The target was a dinitrogenase iron-molybdenum cofactor biosynthesis domain-containing protein from Propionibacteriaceae.

Target sequence: MDRRAGMGAMKLTVPIDEDGQVDSRFGRAARMAVGTVTDGGQLADWQVYDVGWDVLHDQSAHGQHHARVVRFLKDNEIDRVVFVQAGQSMLHTIDKMGLLLVQAPVMDAKDAILQAAALQEG

Starting minibinder sequence: NPSPFGVRFLAQIRYSGDYLTVRVYLYKGGREYYATMRSRDKDLRALRRLLEEAILELRERGHLSRAEVLYGFGPLVRFHDVEAEEEDDD

Predicted structure:
Amino acid sequence: MDRRAGMGAMKLTVPIDEDGQVDSRFGRAARMAVGTVTDGGQLADWQVYDVGWDVLHDQSAHGQHHARVVRFLKDNEIDRVVFVQAGQSMLHTIDKMGLLLVQAPVMDAKDAILQAAALQEG
Amino acid sequence: NPSPFGVRFLAQIRYSGDYLTVRVYLYKGGREYYATMRSRDKDLRALRRLLEEAILELRERGHLSRAEVLYGFGPLVRFHDVEAEEEDDD
Repeated sequence: MDRRAGMGAMKLTVPIDEDGQVDSRFGRAARMAVGTVTDGGQLADWQVYDVGWDVLHDQSAHGQHHARVVRFLKDNEIDRVVFVQAGQSMLHTIDKMGLLLVQAPVMDAKDAILQAAALQEG
Repeated sequence: NPSPFGVRFLAQIRYSGDYLTVRVYLYKGGREYYATMRSRDKDLRALRRLLEEAILELRERGHLSRAEVLYGFGPLVRFHDVEAEEEDDD
């Protein structure tokens, strides 16, 4: 059966725009949402962070920005990353962290998170 | 909002071991279908190819019409085009 992970265990993140849709940019997203999804598929928590990557990216060396993204993912204990598009080096970085990458179209961000949470390991 | 065809695609992506593995999920008519493709090539060109192959496999299995492929295929493939503009971004 379930490990302790079943108690609101899965955390997912997705870039989000002002209308609650998935933002098509990842490395330059202004805001990132973090959703906690229970084993039963219920959204137990939803936090939106003004990360400002659209500005910070252009003020940083490439590696500094990657470290910033990695820090965000670690600090929020992310299990799955939902995105529309991202560069190859960022995708490899996230994969090396052991996080699941889920490509989605532009759609309602909460719906994308819930569908991404329901995916079985491939 | 759902597409005019009631079709949506998501893709699970992993760079496990020696392989890039892609599983494309199709949500249609309240049902879930998927196809999984793998490649030893792990660059974005390979990722694009695996996404295309998975969608075509779903069509070969009879789960997609040609119109539905074109509608769902565009969003998955377009991220390649934007990637070229954001190569230094990640």

Nothing was measured in a lab: the structures were predicted, and each effect was judged from the modelled interface.

The first mutant combined A11->R, in the binder's first strand, with K42->L, in a loop, and its predicted affinity was far lower than that of the starting design. Binder A11 had paired with target Q103 through a backbone-to-backbone hydrogen bond, and the backbone of binder K42 had bonded to target H92. The mutant could not be placed reliably on the target, so there were no new contacts to inspect. Neither old bond needed a particular side chain, but a long, charged arginine might have crowded the strand pairing. With both mutations made together, the blame could not be assigned. The starting design remained the incumbent, the best design so far and the parent of the next mutant.

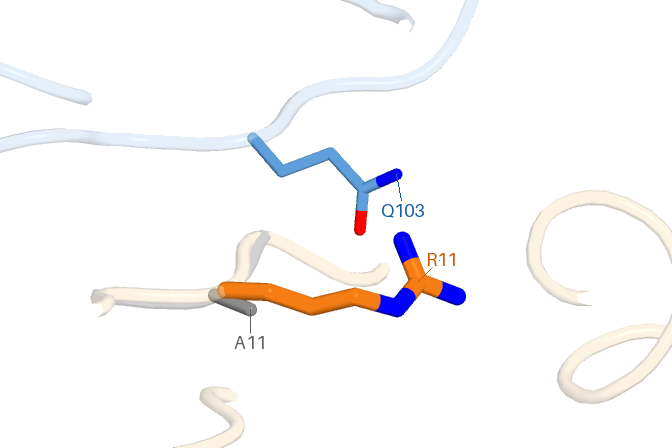
A11->R is shown beside target Q103, with the old side chain in gray, the new one in orange and the target in blue. Dashes in these pictures mark polar contacts in a single prediction; a bond that most other predictions lack is treated as absent in the text.

Y15->F, in the loop just after the first strand, produced a large predicted gain. Binder Y15 had rested against target L91, H92, D95 and L101 while its backbone bonded to D95, and phenylalanine preserved all of this. Elsewhere, the backbone of binder S16 gained a hydrogen bond to target D95, and binder E83 lost touch with target G87. Phenylalanine is tyrosine without the hydroxyl, so it may have sat more comfortably beside the leucines, although such similar contacts hardly explained the size of the effect. This mutant became the incumbent.

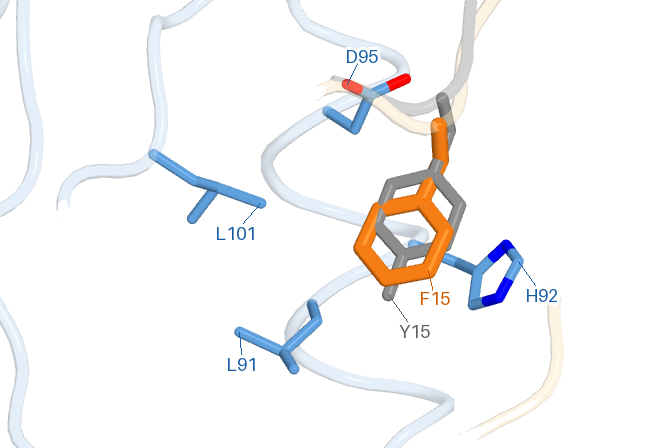
Y15->F is shown among target L91, H92, D95 and L101.

Q12->V, in the first strand, was predicted to be harmless, with no clear benefit either. The binder's glutamine had lain against target L100 and reached the backbone of target Q120 with a hydrogen bond. Valine gave up that bond, stayed against L100 and added contact with target L119, while binder I13 slipped away from target F83. Valine suits both strands and leucine-rich surfaces, which may have offset the lost bond. The incumbent kept Q12.

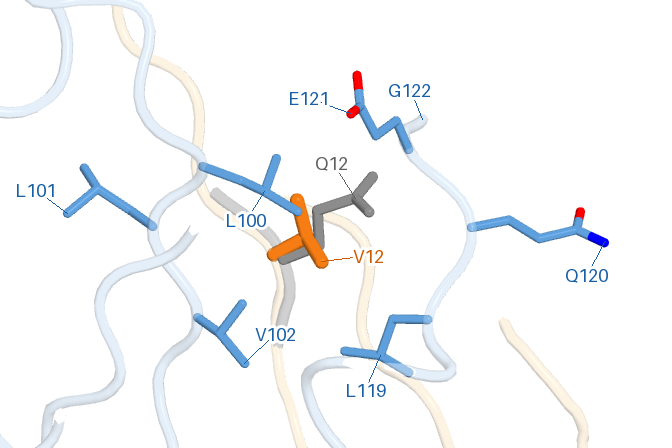
Q12->V is shown with target L100, L101, V102 and L119 through G122.

With Q12->N at the same position, computed binding went down sharply. In place of glutamine's contacts with target L100 and Q120, there was no dependable model of the complex at all. Losing the Q120 bond could not be the whole reason, since valine had managed without it. More likely, asparagine was a poor strand former and brought its polar amide too close to a nonpolar surface. The mutation was dropped.

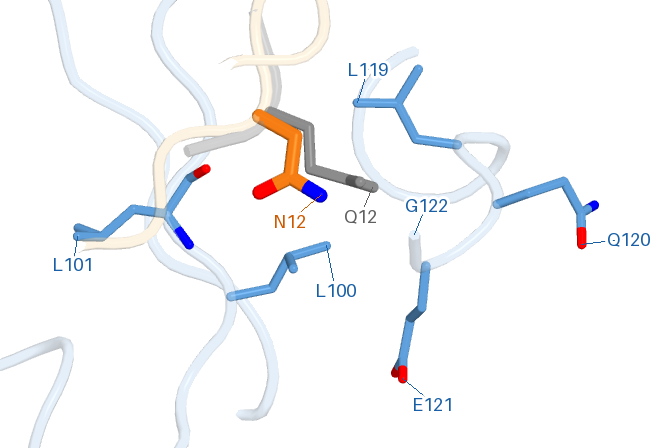
Q12->N is shown with target L100, L101 and L119 through G122.

The next mutant, A11->W, scored far below the incumbent. Alanine had allowed the binder's first strand to pair with target Q103, whereas tryptophan left the binding arrangement unresolved. A backbone hydrogen bond requires the two main chains to come close, and the large indole ring probably had no room there. Alanine stayed.

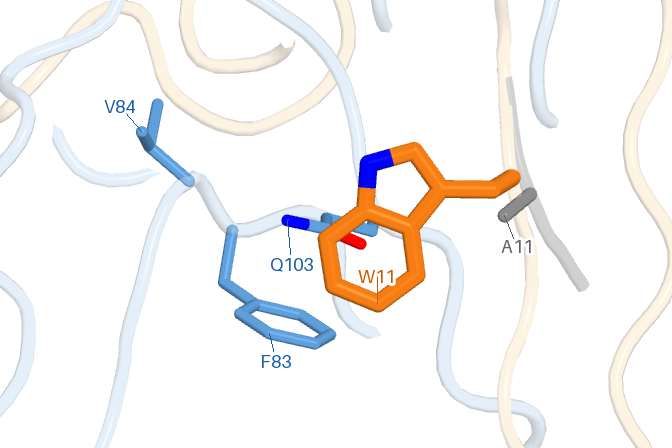
A11->W is shown near target F83, V84 and Q103, with the mutant laid onto the earlier design's pose.

S16->G and D90->N, in a loop and at the binder's C-terminus respectively, together gave a predicted loss. Glycine retained the backbone bond that serine had made to target D95, and binder position 90 had no lasting contact with the target as either residue. Binder R14 even picked up contact with target L100, so the contacts did not explain the decline. Glycine may have loosened the loop carrying F15, or the removal of a negative charge may have mattered. Neither mutation was kept.

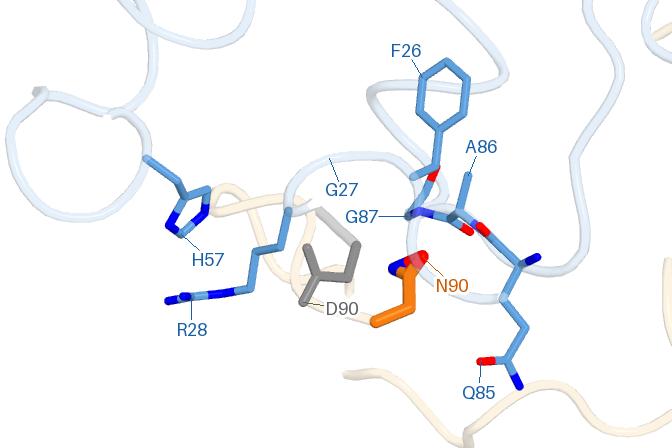
D90->N is shown with target F26, G27, R28, H57, Q85, A86 and G87.

Predicted affinity was also lower when the reversion F15->Y was paired with D89->N in the binder's acidic tail. Tyrosine met the same target residues as phenylalanine, L91, H92, D95 and L101, and kept the backbone bond to D95. Binder D89 had only grazed target H62, G87 and M90, and asparagine brushed H62 alone. The direction agreed with the earlier advantage of phenylalanine, but the tail mutation could also have contributed. The incumbent was unchanged.

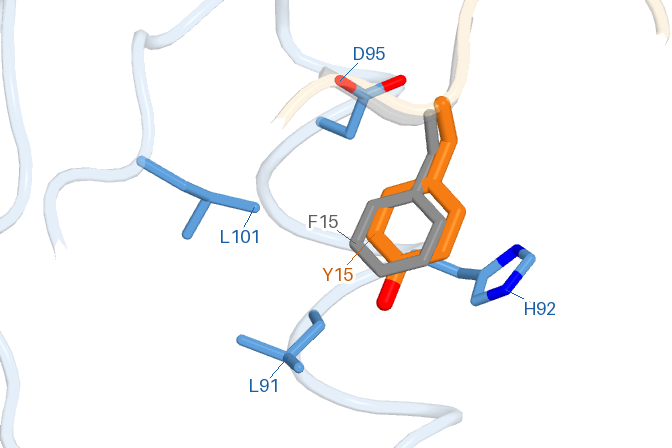
F15->Y is shown against target L91, H92, D95 and L101.

P75->V, in the binder's second helix, was predicted to be helpful. Both the old proline and the new valine leaned on target P105, and no new contact accounted for the gain. Proline lacks the backbone NH used in helical hydrogen bonds and restricts the chain's geometry, so valine may have let the helix settle better while still offering P105 a nonpolar partner. The new incumbent carried F15 and V75.

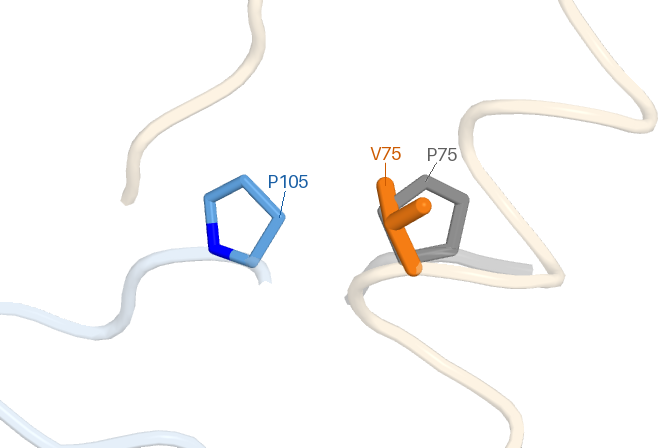
P75->V is shown next to target P105.

A11->V brought a large predicted loss. Where binder A11 had held its backbone against target Q103, the model no longer found a trustworthy way to dock the binder. Valine is normally comfortable in a strand and is only modestly larger than alanine, so its failure alongside tryptophan's suggested a very tight space. Crowding would also fit the earlier arginine-containing mutant, although that one had a second mutation. A11 was retained.

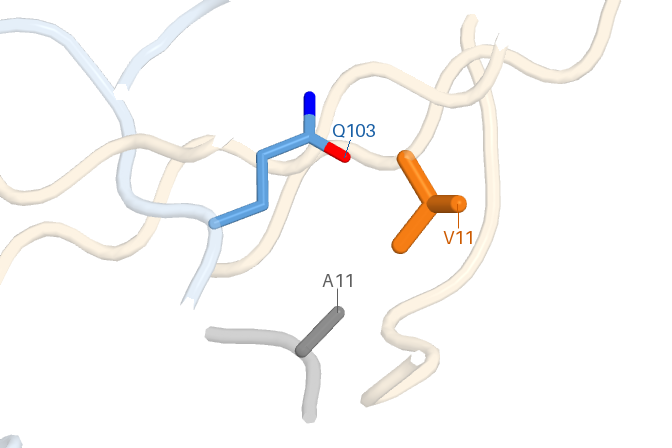
A11->V is shown by target Q103, with the mutant superposed on the earlier design's pose.

F15->Y, now made alone on the V75 incumbent, left computed binding about the same. Tyrosine again matched phenylalanine's contacts with target L91, H92, D95 and L101, including the backbone bond, though binder I13 lost contact with target F83. This qualified the earlier result: the hydroxyl was not always costly, and phenylalanine's advantage seemed to depend on the rest of the binder. The contacts did not reveal why. F15 stayed in the incumbent.

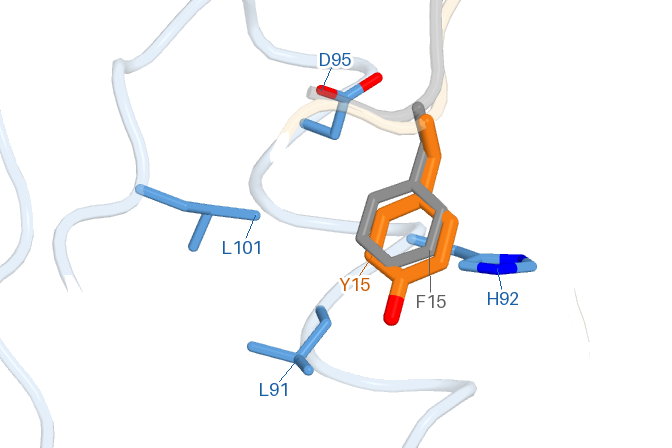
F15->Y is shown with target L91, H92, D95 and L101 around it.

For I13->N, in the first strand, predicted affinity was much lower. Binder I13 had paired its backbone with target L101 and laid its side chain against target F83, but the asparagine mutant yielded no credible complex. Other mutants had lost the F83 contact with little consequence, so that loss alone was an unlikely cause. As at position 12, a polar residue with little preference for strands may have undermined the pairing itself. Isoleucine was kept.

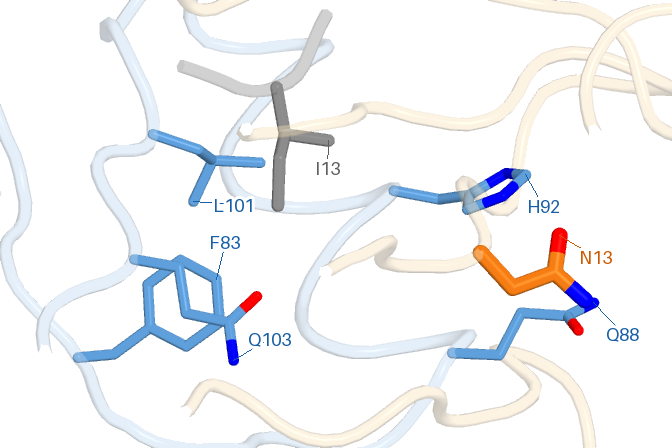
I13->N is shown among target F83, Q88, H92, L101 and Q103, with the mutant laid onto the earlier design's pose.

Computed binding went down with F15->K. Lysine still touched target D95 and kept the backbone bond to it, but gave up the ring's contacts with target L91, H92 and L101. The backbone bond from binder K42 to target H92 disappeared too. A positive charge might look attractive beside an aspartate, yet this patch apparently wanted the broad surface that either aromatic residue supplied. The lysine was not carried forward.

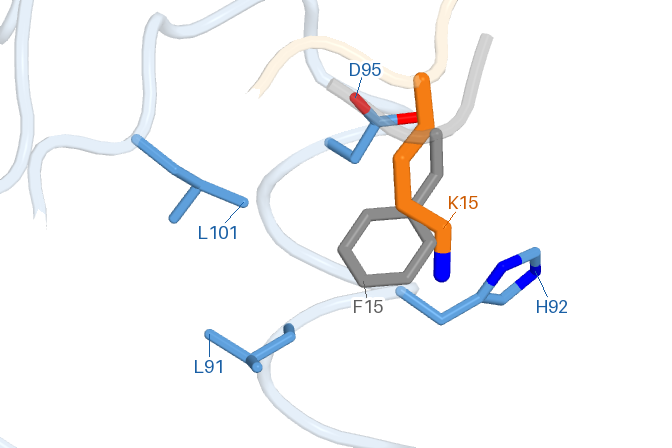
F15->K is shown facing target L91, H92, D95 and L101.

Q12->V returned together with Y27->I, in the binder's second strand, and this mutant scored above the incumbent. Valine again stayed against target L100 and surrendered the bond to target Q120. Binder Y27 had lightly touched target Q115 and L119, whereas isoleucine only skimmed Q115. Meanwhile binder L10 gained contact with target L119, and binder I13 lost F83. Removing the tyrosine ring may have let L10 settle against L119. However, Y27->I was not tested alone, and Q12->V had been neutral only on an earlier incumbent, so the credit belonged to the pair. Both entered the incumbent.

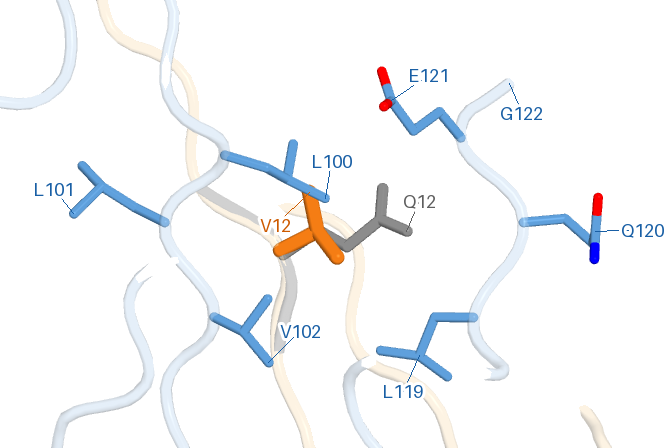
Q12->V is shown beside target L100, L101, V102 and L119 through G122.

E86->I, in the binder's tail, made no clear difference to predicted affinity. Neither glutamate nor isoleucine held a persistent contact with the target. A hydrophobic side chain generally helps an interface when it has something to bury against, and this one apparently found nothing. E86 remained.

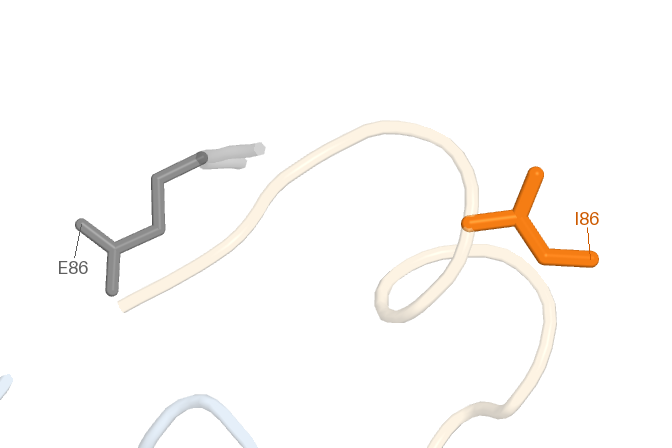
E86->I is shown with the old binder laid onto the new pose and no target residue close enough to draw.

The loop mutant K42->Q scored level with the incumbent. Glutamine kept the bond to target H92, as expected for an interaction made by the binder's backbone. Binder I13 regained target F83, while F15 lost target L101, and S16 and L44 lost their backbone bonds to target D95 and Q88. These shifts had little net effect, and the lysine's charge seemed dispensable. The mutation was not adopted.

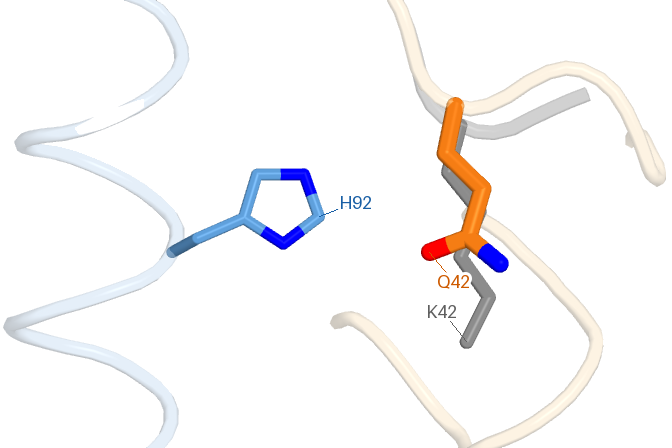
K42->Q is shown next to target H92.

P2->A, near the binder's N-terminus, and H80->Y, in its second helix, were together predicted to be neutral. Position 2 stayed without a regular target partner. Histidine at position 80 had both touched and hydrogen-bonded to target Q103, and tyrosine did the same, plausibly because each offers a flat ring with a polar group. The incumbent stood.

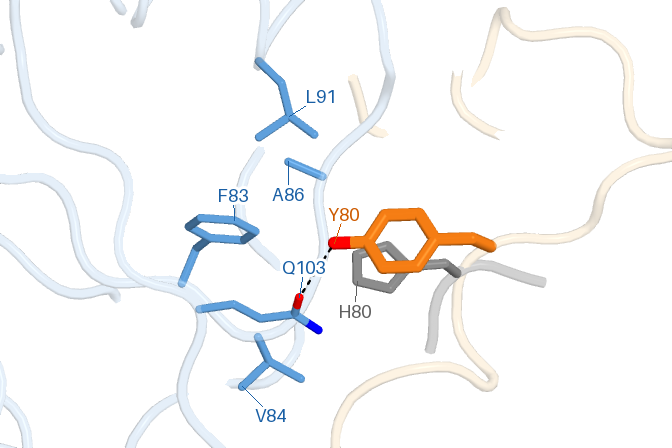
H80->Y is shown with target F83, V84, A86, L91 and Q103.

The best design overall carried Q12->V, Y15->F, Y27->I and P75->V. Its predicted binding was far above that of the starting design, and its interface was modelled with confidence.

Final sequence: NPSPFGVRFLAVIRFSGDYLTVRVYLIKGGREYYATMRSRDKDLRALRRLLEEAILELRERGHLSRAEVLYGFGVLVRFHDVEAEEEDDD

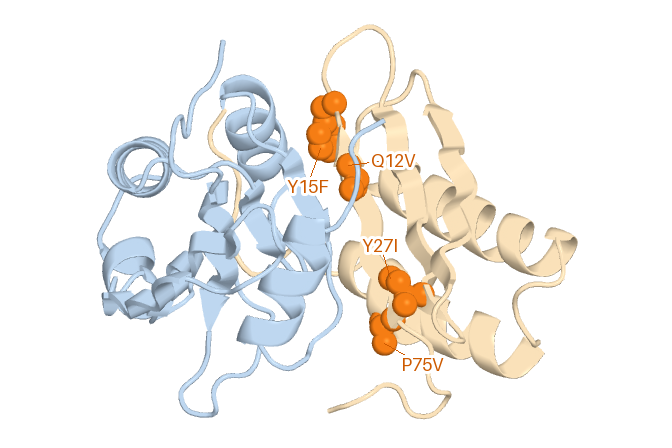
The whole final complex is shown with the target in pale blue, the binder in pale orange and the side chains that differ from the start as orange spheres.

The predictions favored, above all, a binder whose first strand paired closely with the target's, with A11 bonded to target Q103 and I13 to target L101. Position 11 needed to stay as small as alanine, and position 13 did best as the hydrophobic isoleucine. Position 12 accepted glutamine or valine against target L100. Just beyond the strand, position 15 needed an aromatic ring against target L91, H92, D95 and L101, with phenylalanine the safer choice. Valine was preferred to proline at position 75, opposite target P105, and I27 was favored in combination with V12.

Around this core, binder R8 met target M107 and Q115, L10 covered target A104, Q115 and L119, R14 formed a salt bridge with target E121, and Y25 engaged target L119 and Q120. Binder L44 met target Q88, L76 and H80 met target Q103, and F79 lay against target V84 and Q85. Of these, only H80 was varied, and tyrosine appeared to serve equally well. The predictions argued against larger residues at position 11, asparagine at 12 or 13, and lysine at 15, and they showed no reward for the mutants that altered the loosely engaged ends of the chain.